User: The target is a transposase InsH N-terminal domain-containing protein from Candidatus Kuenenbacteria.

Target sequence: MQHPTDKTSKMLLTTEAELFDKLIDKNDPFRKLEKIIDFDELSEPLRECYSDIGSDGIDVAKGFKALLVQFWEDYSDREMEKALRYNIAIRWFAGFSLTEDTPDHSYFGKLRRRIGPSKLADIFNRVNAILKQYGLFGID

Starting nanobody sequence: QVQLVESGGGLVQPGGRLRLSCAASGFTSGIRVMQWYRQSPGTERELVAAILIKLGDTDYGDSVKGRFTISRDNAKTTVYLEMNSLKPEDTATYYCSAYTLLASYWGRGTQVTVSS

Predicted starting complex, target first:
Amino acid sequence: MQHPTDKTSKMLLTTEAELFDKLIDKNDPFRKLEKIIDFDELSEPLRECYSDIGSDGIDVAKGFKALLVQFWEDYSDREMEKALRYNIAIRWFAGFSLTEDTPDHSYFGKLRRRIGPSKLADIFNRVNAILKQYGLFGID
Amino acid sequence: QVQLVESGGGLVQPGGRLRLSCAASGFTSGIRVMQWYRQSPGTERELVAAILIKLGDTDYGDSVKGRFTISRDNAKTTVYLEMNSLKPEDTATYYCSAYTLLASYWGRGTQVTVSS
Repeated sequence: MQHPTDKTSKMLLTTEAELFDKLIDKNDPFRKLEKIIDFDELSEPLRECYSDIGSDGIDVAKGFKALLVQFWEDYSDREMEKALRYNIAIRWFAGFSLTEDTPDHSYFGKLRRRIGPSKLADIFNRVNAILKQYGLFGID
Repeated sequence: QVQLVESGGGLVQPGGRLRLSCAASGFTSGIRVMQWYRQSPGTERELVAAILIKLGDTDYGDSVKGRFTISRDNAKTTVYLEMNSLKPEDTATYYCSAYTLLASYWGRGTQVTVSS
């Protein structure tokens, strides 16, 4: 039998999903992005750039989403490091859990070099075209 | 008013060099990427070079690697294409483009002709 008034039990039942749900506005642009765009599908062509990622530990979709945020916010690598570490909406969007370590600034430059600026621009243009179609523009 | 203005095109002999410039003005959103494309009659437009304006990362088409260099000025409003060891195959109209989060923008192009 559940004891919904038991403060200790309620705290133990609070999940990461519930915390993100409470902390991130339901109308936040990143929530809309996640619903509209299949990031697993978009990042699939990049898997070849990750051929030796087995030791890296960061999924290709997480890395791609982090770069997308970097482009939208026009963040330097160090600003992106801070944003991913300390911004709850960005952490959620990129797919990092609340307690998961996030990459340092050197990760982003390495990833961009593996993919290439031209391929990134093409993919991000397609993302922005989709957002424009749904009335969602860049996050400035 | 958004503008991309290319300059520096012209006629040059094989083995020669040219420097193209693309000046960006009127942009209210930050430019994320600037690129050079080229097109010869009857062919598809080809990527030549790209630069991430704030981050500095560059990329090149296979046919120009080692011969062409893209760079930007300190104000990050102008990009350059240094073209060395030019070949007749490099003859094309060269276009500058700029990507913001809202759209891609294109210049009118500048002609480069490499012939004896």

Advisor: Every structure and effect discussed here is a computed prediction, and none rests on a binding measurement.

User: With residues numbered sequentially along each chain, what does the nanobody edit p.Lys54Arg do?

Advisor: It is predicted to leave binding about the same, so the parent sequence stays. In CDR2, arginine keeps lysine's salt bridge to target Glu79, its packing on Asp74 and its hydrogen bond to that residue's backbone, losing only the contact with Ser76. Either long, positive side chain seems to suit this acidic patch.

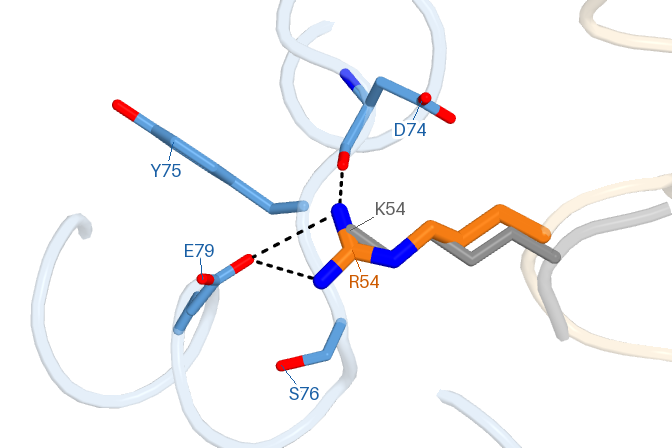
The p.Lys54Arg site, with the old side chain gray, the new one orange, and target Asp74, Ser76 and Glu79 blue. Dashes in these pictures mark polar contacts in a single prediction; the text goes by what most predictions agree on, which may be fewer bonds.

User: What about p.Asp59Tyr/p.Leu101Ile?

Advisor: The pair is computed to be strongly unfavorable and is dropped. In the parent sequence, Asp59 rests on target Pro117, while Leu101 in CDR3 lies against target Phe71, Trp72 and Gly138. The variant has no reliable modelled placement, so neither tyrosine's bulk nor isoleucine's branching can be singled out.

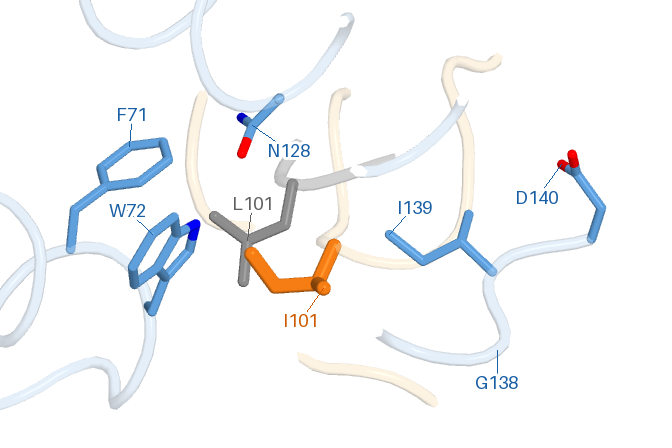
The p.Leu101Ile edit beside target Phe71, Trp72 and Gly138.

User: How does p.Leu55Ile/p.Asp57Ser fare?

Advisor: This step is predicted to weaken binding greatly and is not kept. Leu55 normally touches target Gln70, Ser76 and Arg112, and Asp57 forms a salt bridge with that arginine. Serine cannot supply the charge, which may matter, but the new complex is too uncertain to inspect.

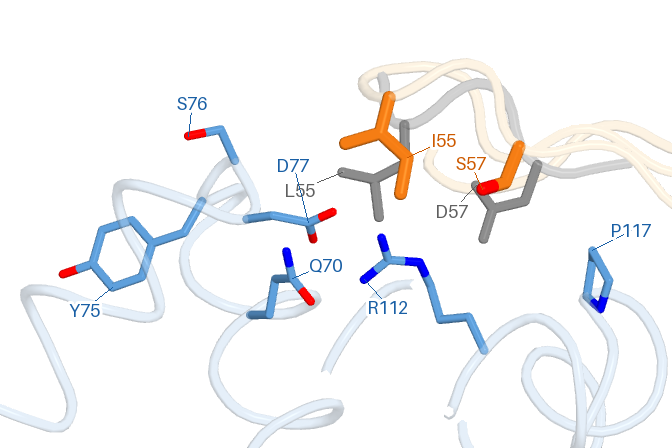
The p.Leu55Ile/p.Asp57Ser edits near target Gln70, Ser76 and Arg112.

User: And p.Ala50Pro/p.Lys54Trp/p.Leu55Pro/p.Asp59Glu?

Advisor: Together they are predicted to diminish binding sharply, with no dependable binding arrangement, so the parent sequence stands. Tryptophan removes the charge that pairs with target Glu79. Two prolines, one replacing an alanine that grazes target Pro117, could also distort CDR2 by restricting its backbone.

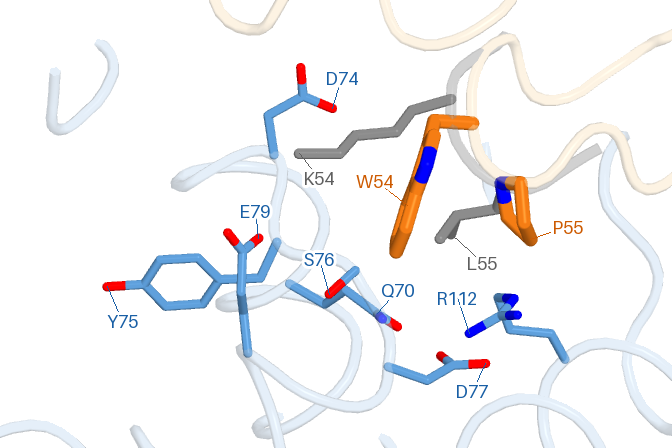
The p.Lys54Trp/p.Leu55Pro edits, overlaid on the parent's pose, near target Asp74, Glu79 and Arg112.

User: What happens with p.Arg32Leu/p.Tyr99Arg?

Advisor: The combination is computed to be unfavorable and is set aside. Arg32 in CDR1 hydrogen-bonds to the backbone of target Phe71 and Trp72 and forms a salt bridge with Asp74; leucine keeps only the packing on Phe71. Arg99 trades tyrosine's contact with target Asn125 for Ala121 and a salt bridge to Asp122. Binder Lys54 also loses its polar links, so the new charge pair apparently fails to cover the losses.

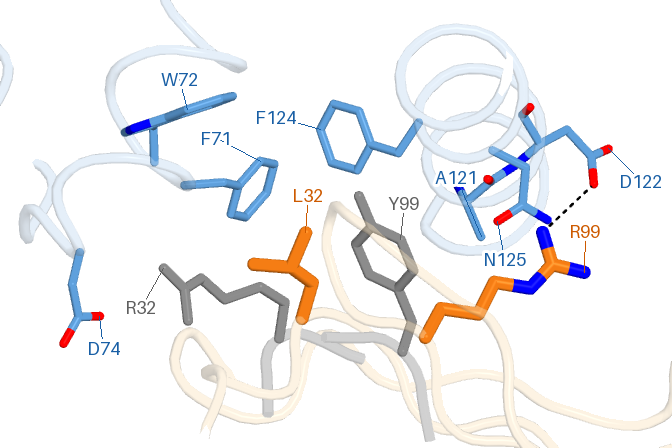
The p.Arg32Leu/p.Tyr99Arg edits among target Phe71, Asp74, Asp122 and Asn125.

User: What does p.Asp57Gln/p.Leu101Gln do?

Advisor: It is predicted to weaken binding, so it goes no further. Gln57 exchanges the salt bridge with target Arg112 for a backbone hydrogen bond and wider packing. Gln101 hydrogen-bonds to the backbone of target Trp72 but leaves Phe71 and Gly138, and binder Arg32 loses its salt bridge. A polar amide may be a poor substitute for leucine against aromatic rings, though the edits are not separated.

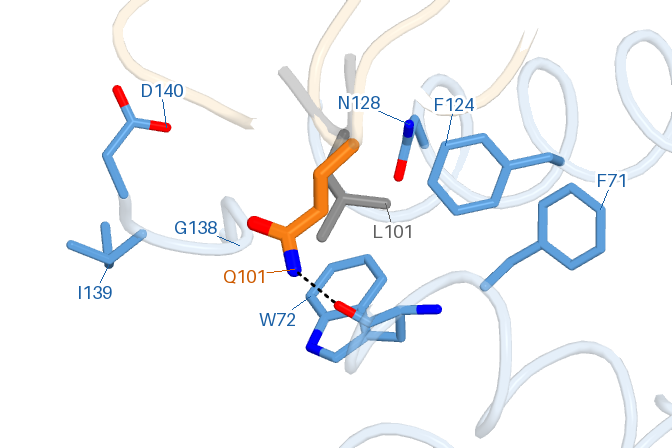
The p.Leu101Gln edit beside target Phe71, Trp72 and Gly138.

User: How about p.Thr58Tyr?

Advisor: This edit is predicted to strengthen binding, and the variant becomes the parent sequence. Both threonine and tyrosine only brush target Pro117, so direct contact does not explain the gain. Neighboring binder Asp59 acquires a hydrogen bond to the backbone of target Ser118, suggesting an indirect effect on how CDR2 sits.

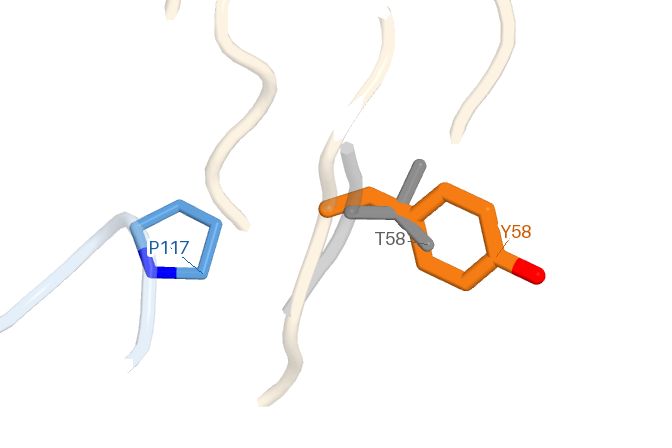
The p.Thr58Tyr edit near target Pro117.

User: What comes of p.Arg32Ala/p.Tyr58Thr?

Advisor: The result is computed to be highly unfavorable, and Tyr58 stays. Ala32 touches target Phe71 and Phe124 but cannot make arginine's hydrogen bonds or salt bridge. The nanobody shifts, and its Lys54 loses the links to target Asp74 and Glu79. Since the step also undoes the previous gain, alanine's share of the cost is unclear.

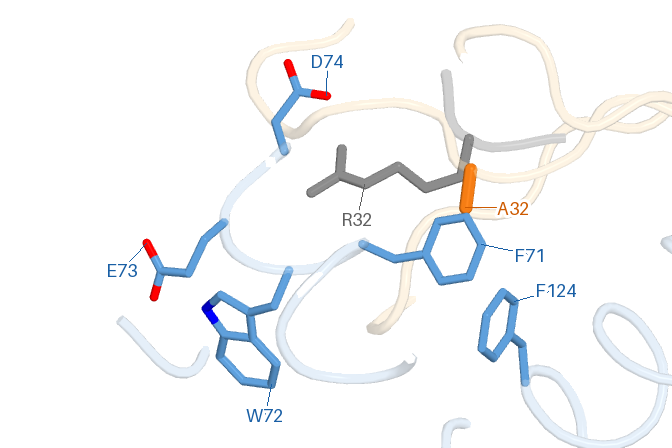
The p.Arg32Ala edit near target Phe71, Asp74 and Phe124.

User: And p.Ser29Thr/p.Asp57Ala?

Advisor: A large weakening of binding is predicted, and the pair is discarded. Ser29 in CDR1 scarcely reaches target Asp140, whereas Asp57 pairs with target Arg112. Losing that charge is a plausible cause in this parent sequence, but there is no trustworthy structure to confirm it.

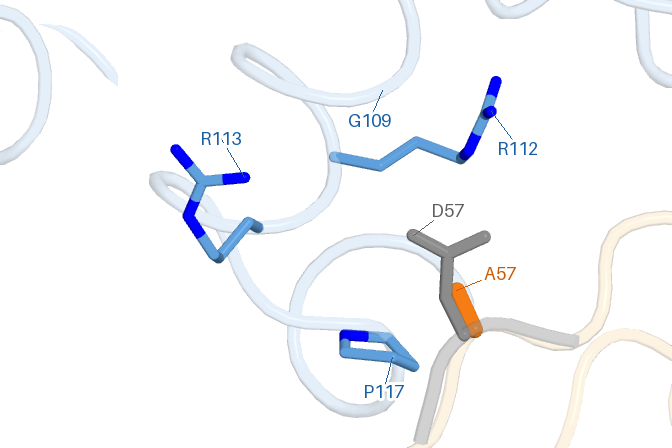
The p.Asp57Ala edit beside target Arg112.

User: What about p.Val33Leu/p.Leu52Arg/p.Leu55Val/p.Asp59Ser?

Advisor: These are predicted to diminish binding severely and are not adopted. In the parent sequence, Val33 meets target Phe71 and Ala121, Leu52 meets Pro117, Leu55 meets Ser76 and Arg112, and Asp59 hydrogen-bonds to Ser118. Arginine at 52 puts a charge against a nonpolar ring, although with four edits and no settled pose the cause remains open.

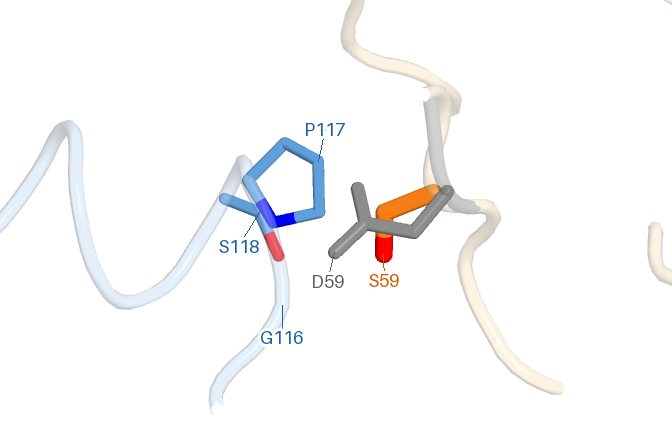
The p.Asp59Ser edit, overlaid on the parent's pose, near target Pro117 and Ser118.

User: How does p.Arg32Ala/p.Leu55Lys/p.Tyr58Thr/p.Leu102Phe turn out?

Advisor: It is computed to be very unfavorable, leaving the parent sequence in place. It includes the pair that already fared poorly, and puts a lysine near target Arg112, where like charges could repel. Leu102 had packed on target Ile139; phenylalanine's fit there cannot be judged because the complex is poorly defined.

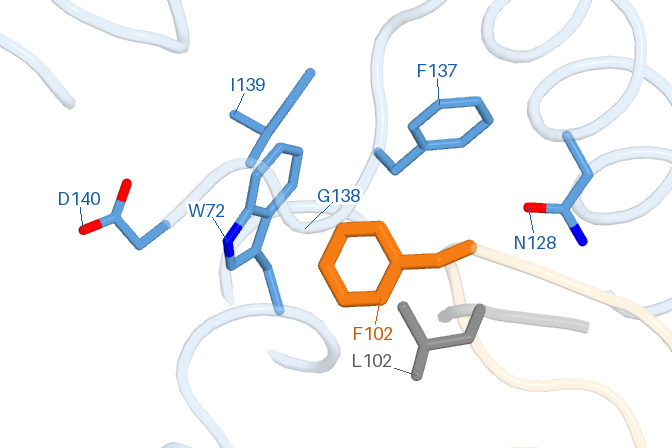
The p.Leu102Phe edit near target Trp72, Phe137 and Ile139.

User: What does p.Ser29Lys/p.Leu55Phe/p.Tyr99Val/p.Leu102Trp do?

Advisor: This step is predicted to boost binding greatly, and all four edits enter the parent sequence. Lys29 forms a salt bridge with target Asp140. Phe55 keeps target Arg112 and exchanges Ser76 for Gln70 and Phe71. Val99 gives up tyrosine's contacts with target Asn125 and Asn128 to sit on Ala121 and Phe124. Trp102 spreads across target Trp72, Leu131, Ile139 and Asp140.

Meanwhile, binder Arg32 loses its salt bridge to target Asp74 and, along with Val33, gains contact with Phe124. Fuller coverage of the hydrophobic surface probably drives the improvement, but no one edit can take the credit.

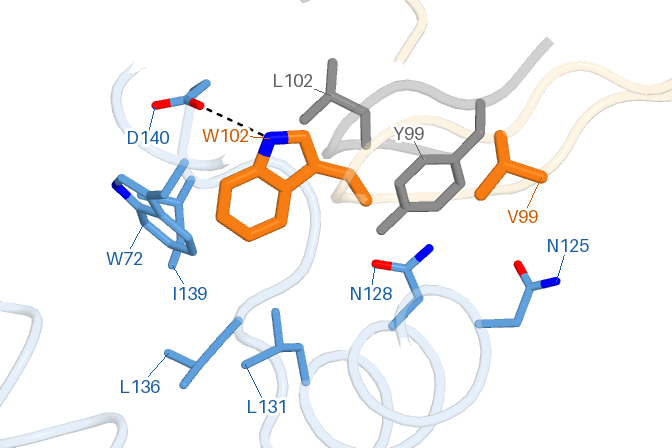
The p.Leu102Trp/p.Tyr99Val edits among target Trp72, Asn125, Leu131 and Ile139.

User: And p.Phe55Tyr/p.Tyr58Phe/p.Asp59Tyr/p.Val99Ser?

Advisor: Binding is predicted to weaken markedly, so none is retained. Tyrosine replaces the aspartate that hydrogen-bonds to target Ser118, and serine removes valine's nonpolar surface from target Ala121 and Phe124. The other two edits only add or remove a hydroxyl. Without a credible placement, their separate effects are unknown.

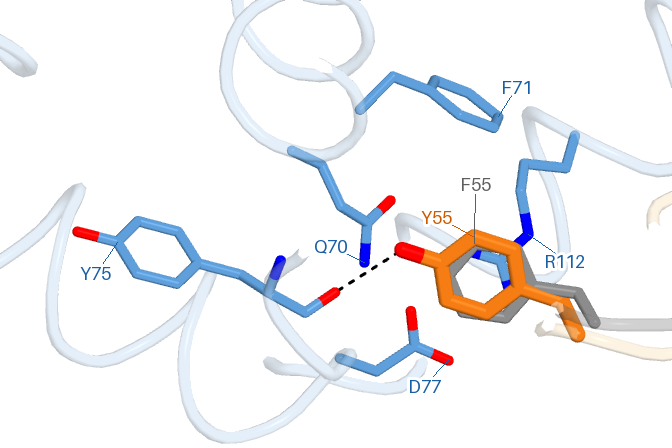
The p.Phe55Tyr edit near target Gln70, Phe71 and Arg112.

User: What happens with p.Ala50Tyr/p.Asp57Trp/p.Tyr58Met/p.Trp102Lys?

Advisor: The set is computed to be strongly unfavorable and is rejected. Large rings replace Ala50, which lies against target Pro117, and Asp57, which pairs with target Arg112. Lysine replaces the tryptophan covering target Trp72 and Leu131. Crowding and lost hydrophobic contact are both possible, but the prediction offers no clear complex.

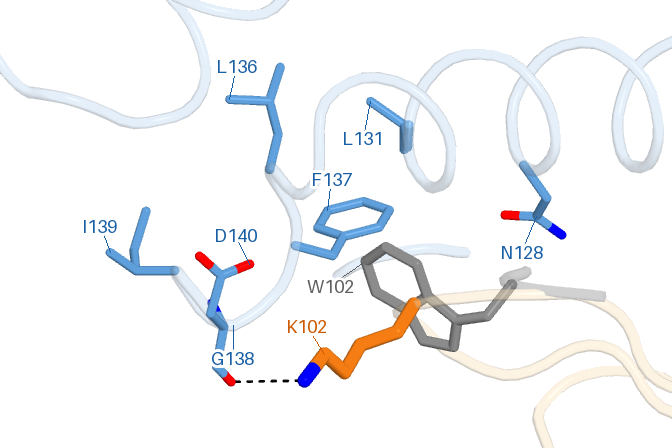
The p.Trp102Lys edit near target Leu131, Phe137 and Ile139.

User: How does p.Arg32Ser/p.Tyr58Thr fare?

Advisor: It is predicted to strengthen binding and becomes the parent sequence. Ser32 keeps the packing on target Phe71 and Phe124, losing a backbone hydrogen bond, while position 58 still only skims target Pro117. In CDR3, Leu101 reaches target Leu68, and Ser104 gains hydrogen bonds to target Asn125 and Asn128. The gain comes despite losing the salt bridge from Asp57 to target Arg112.

The similar step with alanine fared poorly, but arginine then still had its salt bridge to target Asp74. With that already gone, a small residue may let CDR3 settle closer, though serine and alanine are never compared in the same background.

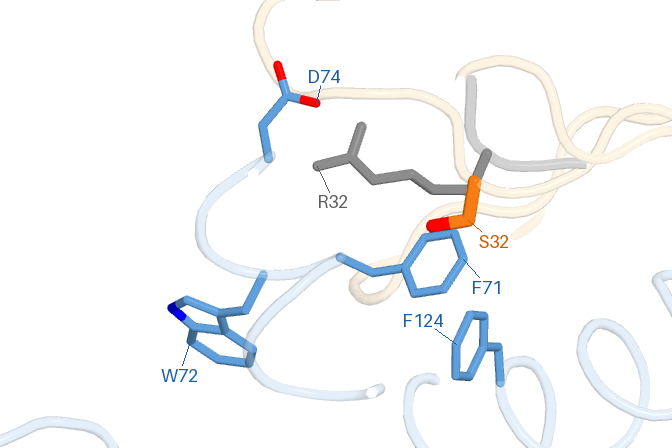
The p.Arg32Ser edit beside target Phe71 and Phe124.

User: What about p.Phe55Tyr alone?

Advisor: It is computed to be roughly neutral, and Phe55 stays. Tyrosine keeps the contacts with target Gln70, Phe71 and Arg112 and adds a hydrogen bond to the backbone of Tyr75, while binder Asp57 regains its salt bridge. These exposed polar links may gain little over contact with water. The result also suggests that the other edits caused the earlier loss involving Tyr55.

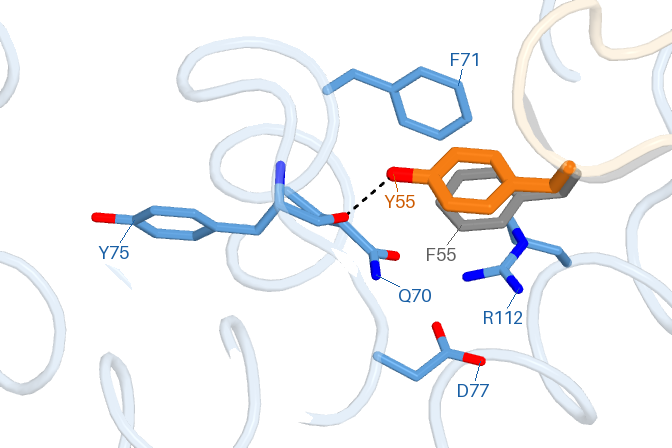
The p.Phe55Tyr edit among target Gln70, Phe71, Tyr75 and Arg112.

User: And p.Asp59Glu/p.Thr100Asp?

Advisor: Predicted binding is essentially unchanged, so the parent sequence is kept. Glutamate preserves aspartate's hydrogen bonds to target Ser118 and its contact with Pro117. Position 100 bonds to target Asn128 through its own backbone, which probably explains why a different side chain is tolerated.

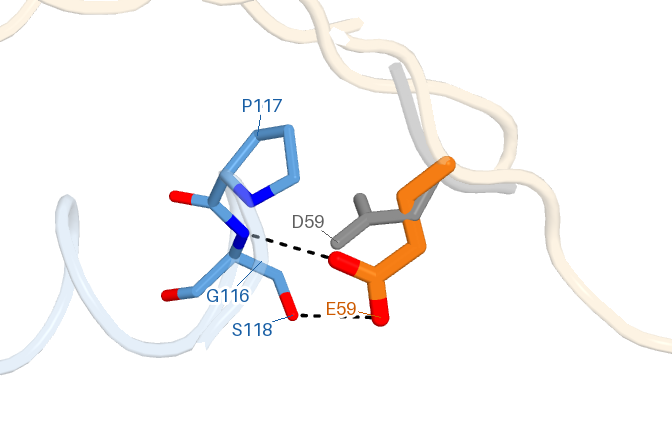
The p.Asp59Glu edit beside target Pro117 and Ser118.

User: What does p.Phe55Leu/p.Thr100Met/p.Leu101Ile/p.Ser104Ile do?

Advisor: It is predicted to diminish binding substantially and is not carried forward. Leu55 holds only target Arg112, giving up Gln70 and Phe71. Met100 keeps the backbone bond to target Asn128, and Ile101 adds one but no longer reaches Leu68. Ile104 cannot make serine's hydrogen bonds to target Asn125 and Asn128. Thinner packing and the lost side-chain bonds probably combine.

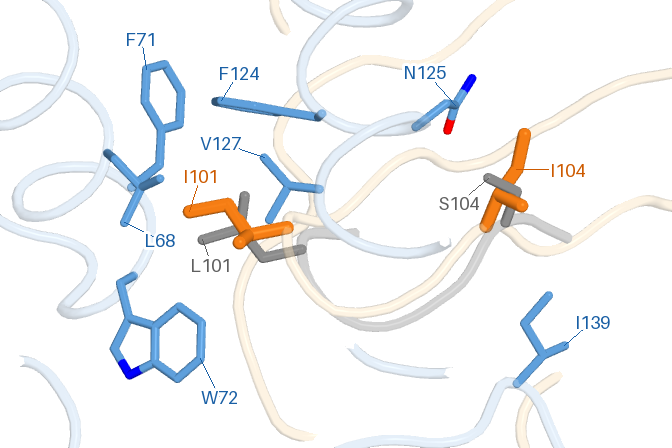
The p.Leu101Ile/p.Ser104Ile edits near target Leu68, Phe71 and Asn125.

User: Which design is best overall?

Advisor: The one carrying p.Ser29Lys/p.Arg32Ser/p.Leu55Phe/p.Tyr99Val/p.Leu102Trp, with position 58 back to threonine. It is predicted to bind far more strongly than the starting nanobody, and its interface is modelled with confidence.

Its sequence: QVQLVESGGGLVQPGGRLRLSCAASGFTKGISVMQWYRQSPGTERELVAAILIKFGDTDYGDSVKGRFTISRDNAKTTVYLEMNSLKPEDTATYYCSAVTLWASYWGRGTQVTVSS

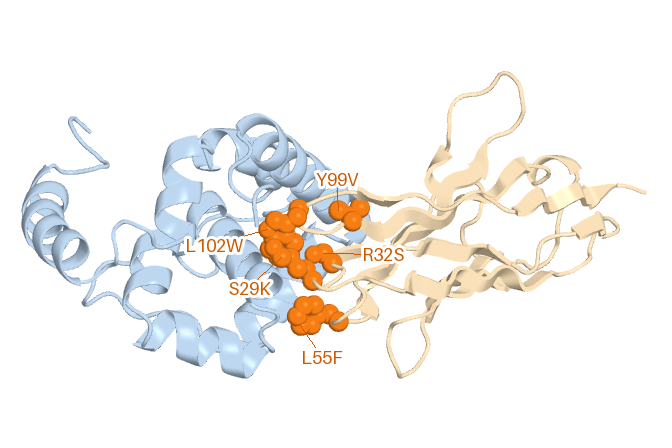
The whole final complex, with the target pale blue, the binder pale orange and side chains that differ from the start as orange spheres.

User: What does this target want from a binder?

Advisor: The predictions favor broad nonpolar coverage of target Leu68, Phe71, Trp72 and Phe124. On the binder, that means leucine at 101, a compact valine at 99, tryptophan at 102 reaching target Trp72 and Phe137, and phenylalanine or tyrosine at 55, between target Phe71 and Arg112. Binder Val33, Ala50 and Leu52 cover target Pro117. Serine suits position 32 once those hydrophobic contacts are in place.

Around that core, they favor an acidic residue at 59 to hydrogen-bond with target Ser118, a positive one at 54 near target Asp74, and serine at 104 for target Asn125 and Asn128. The binder backbone at 100 and 103 also bonds to that Asn128.

They disfavor variants with prolines in CDR2, bulky rings at 50 or 59, polar residues at 99, 101 or 102, or isoleucine at 101 or 104. Replacing Asp57 also always accompanies a loss, although its salt bridge is absent from the best design. All these warnings come from combined edits, so each is tentative. Extra hydrogen bonds or salt bridges do not by themselves guarantee stronger predicted binding.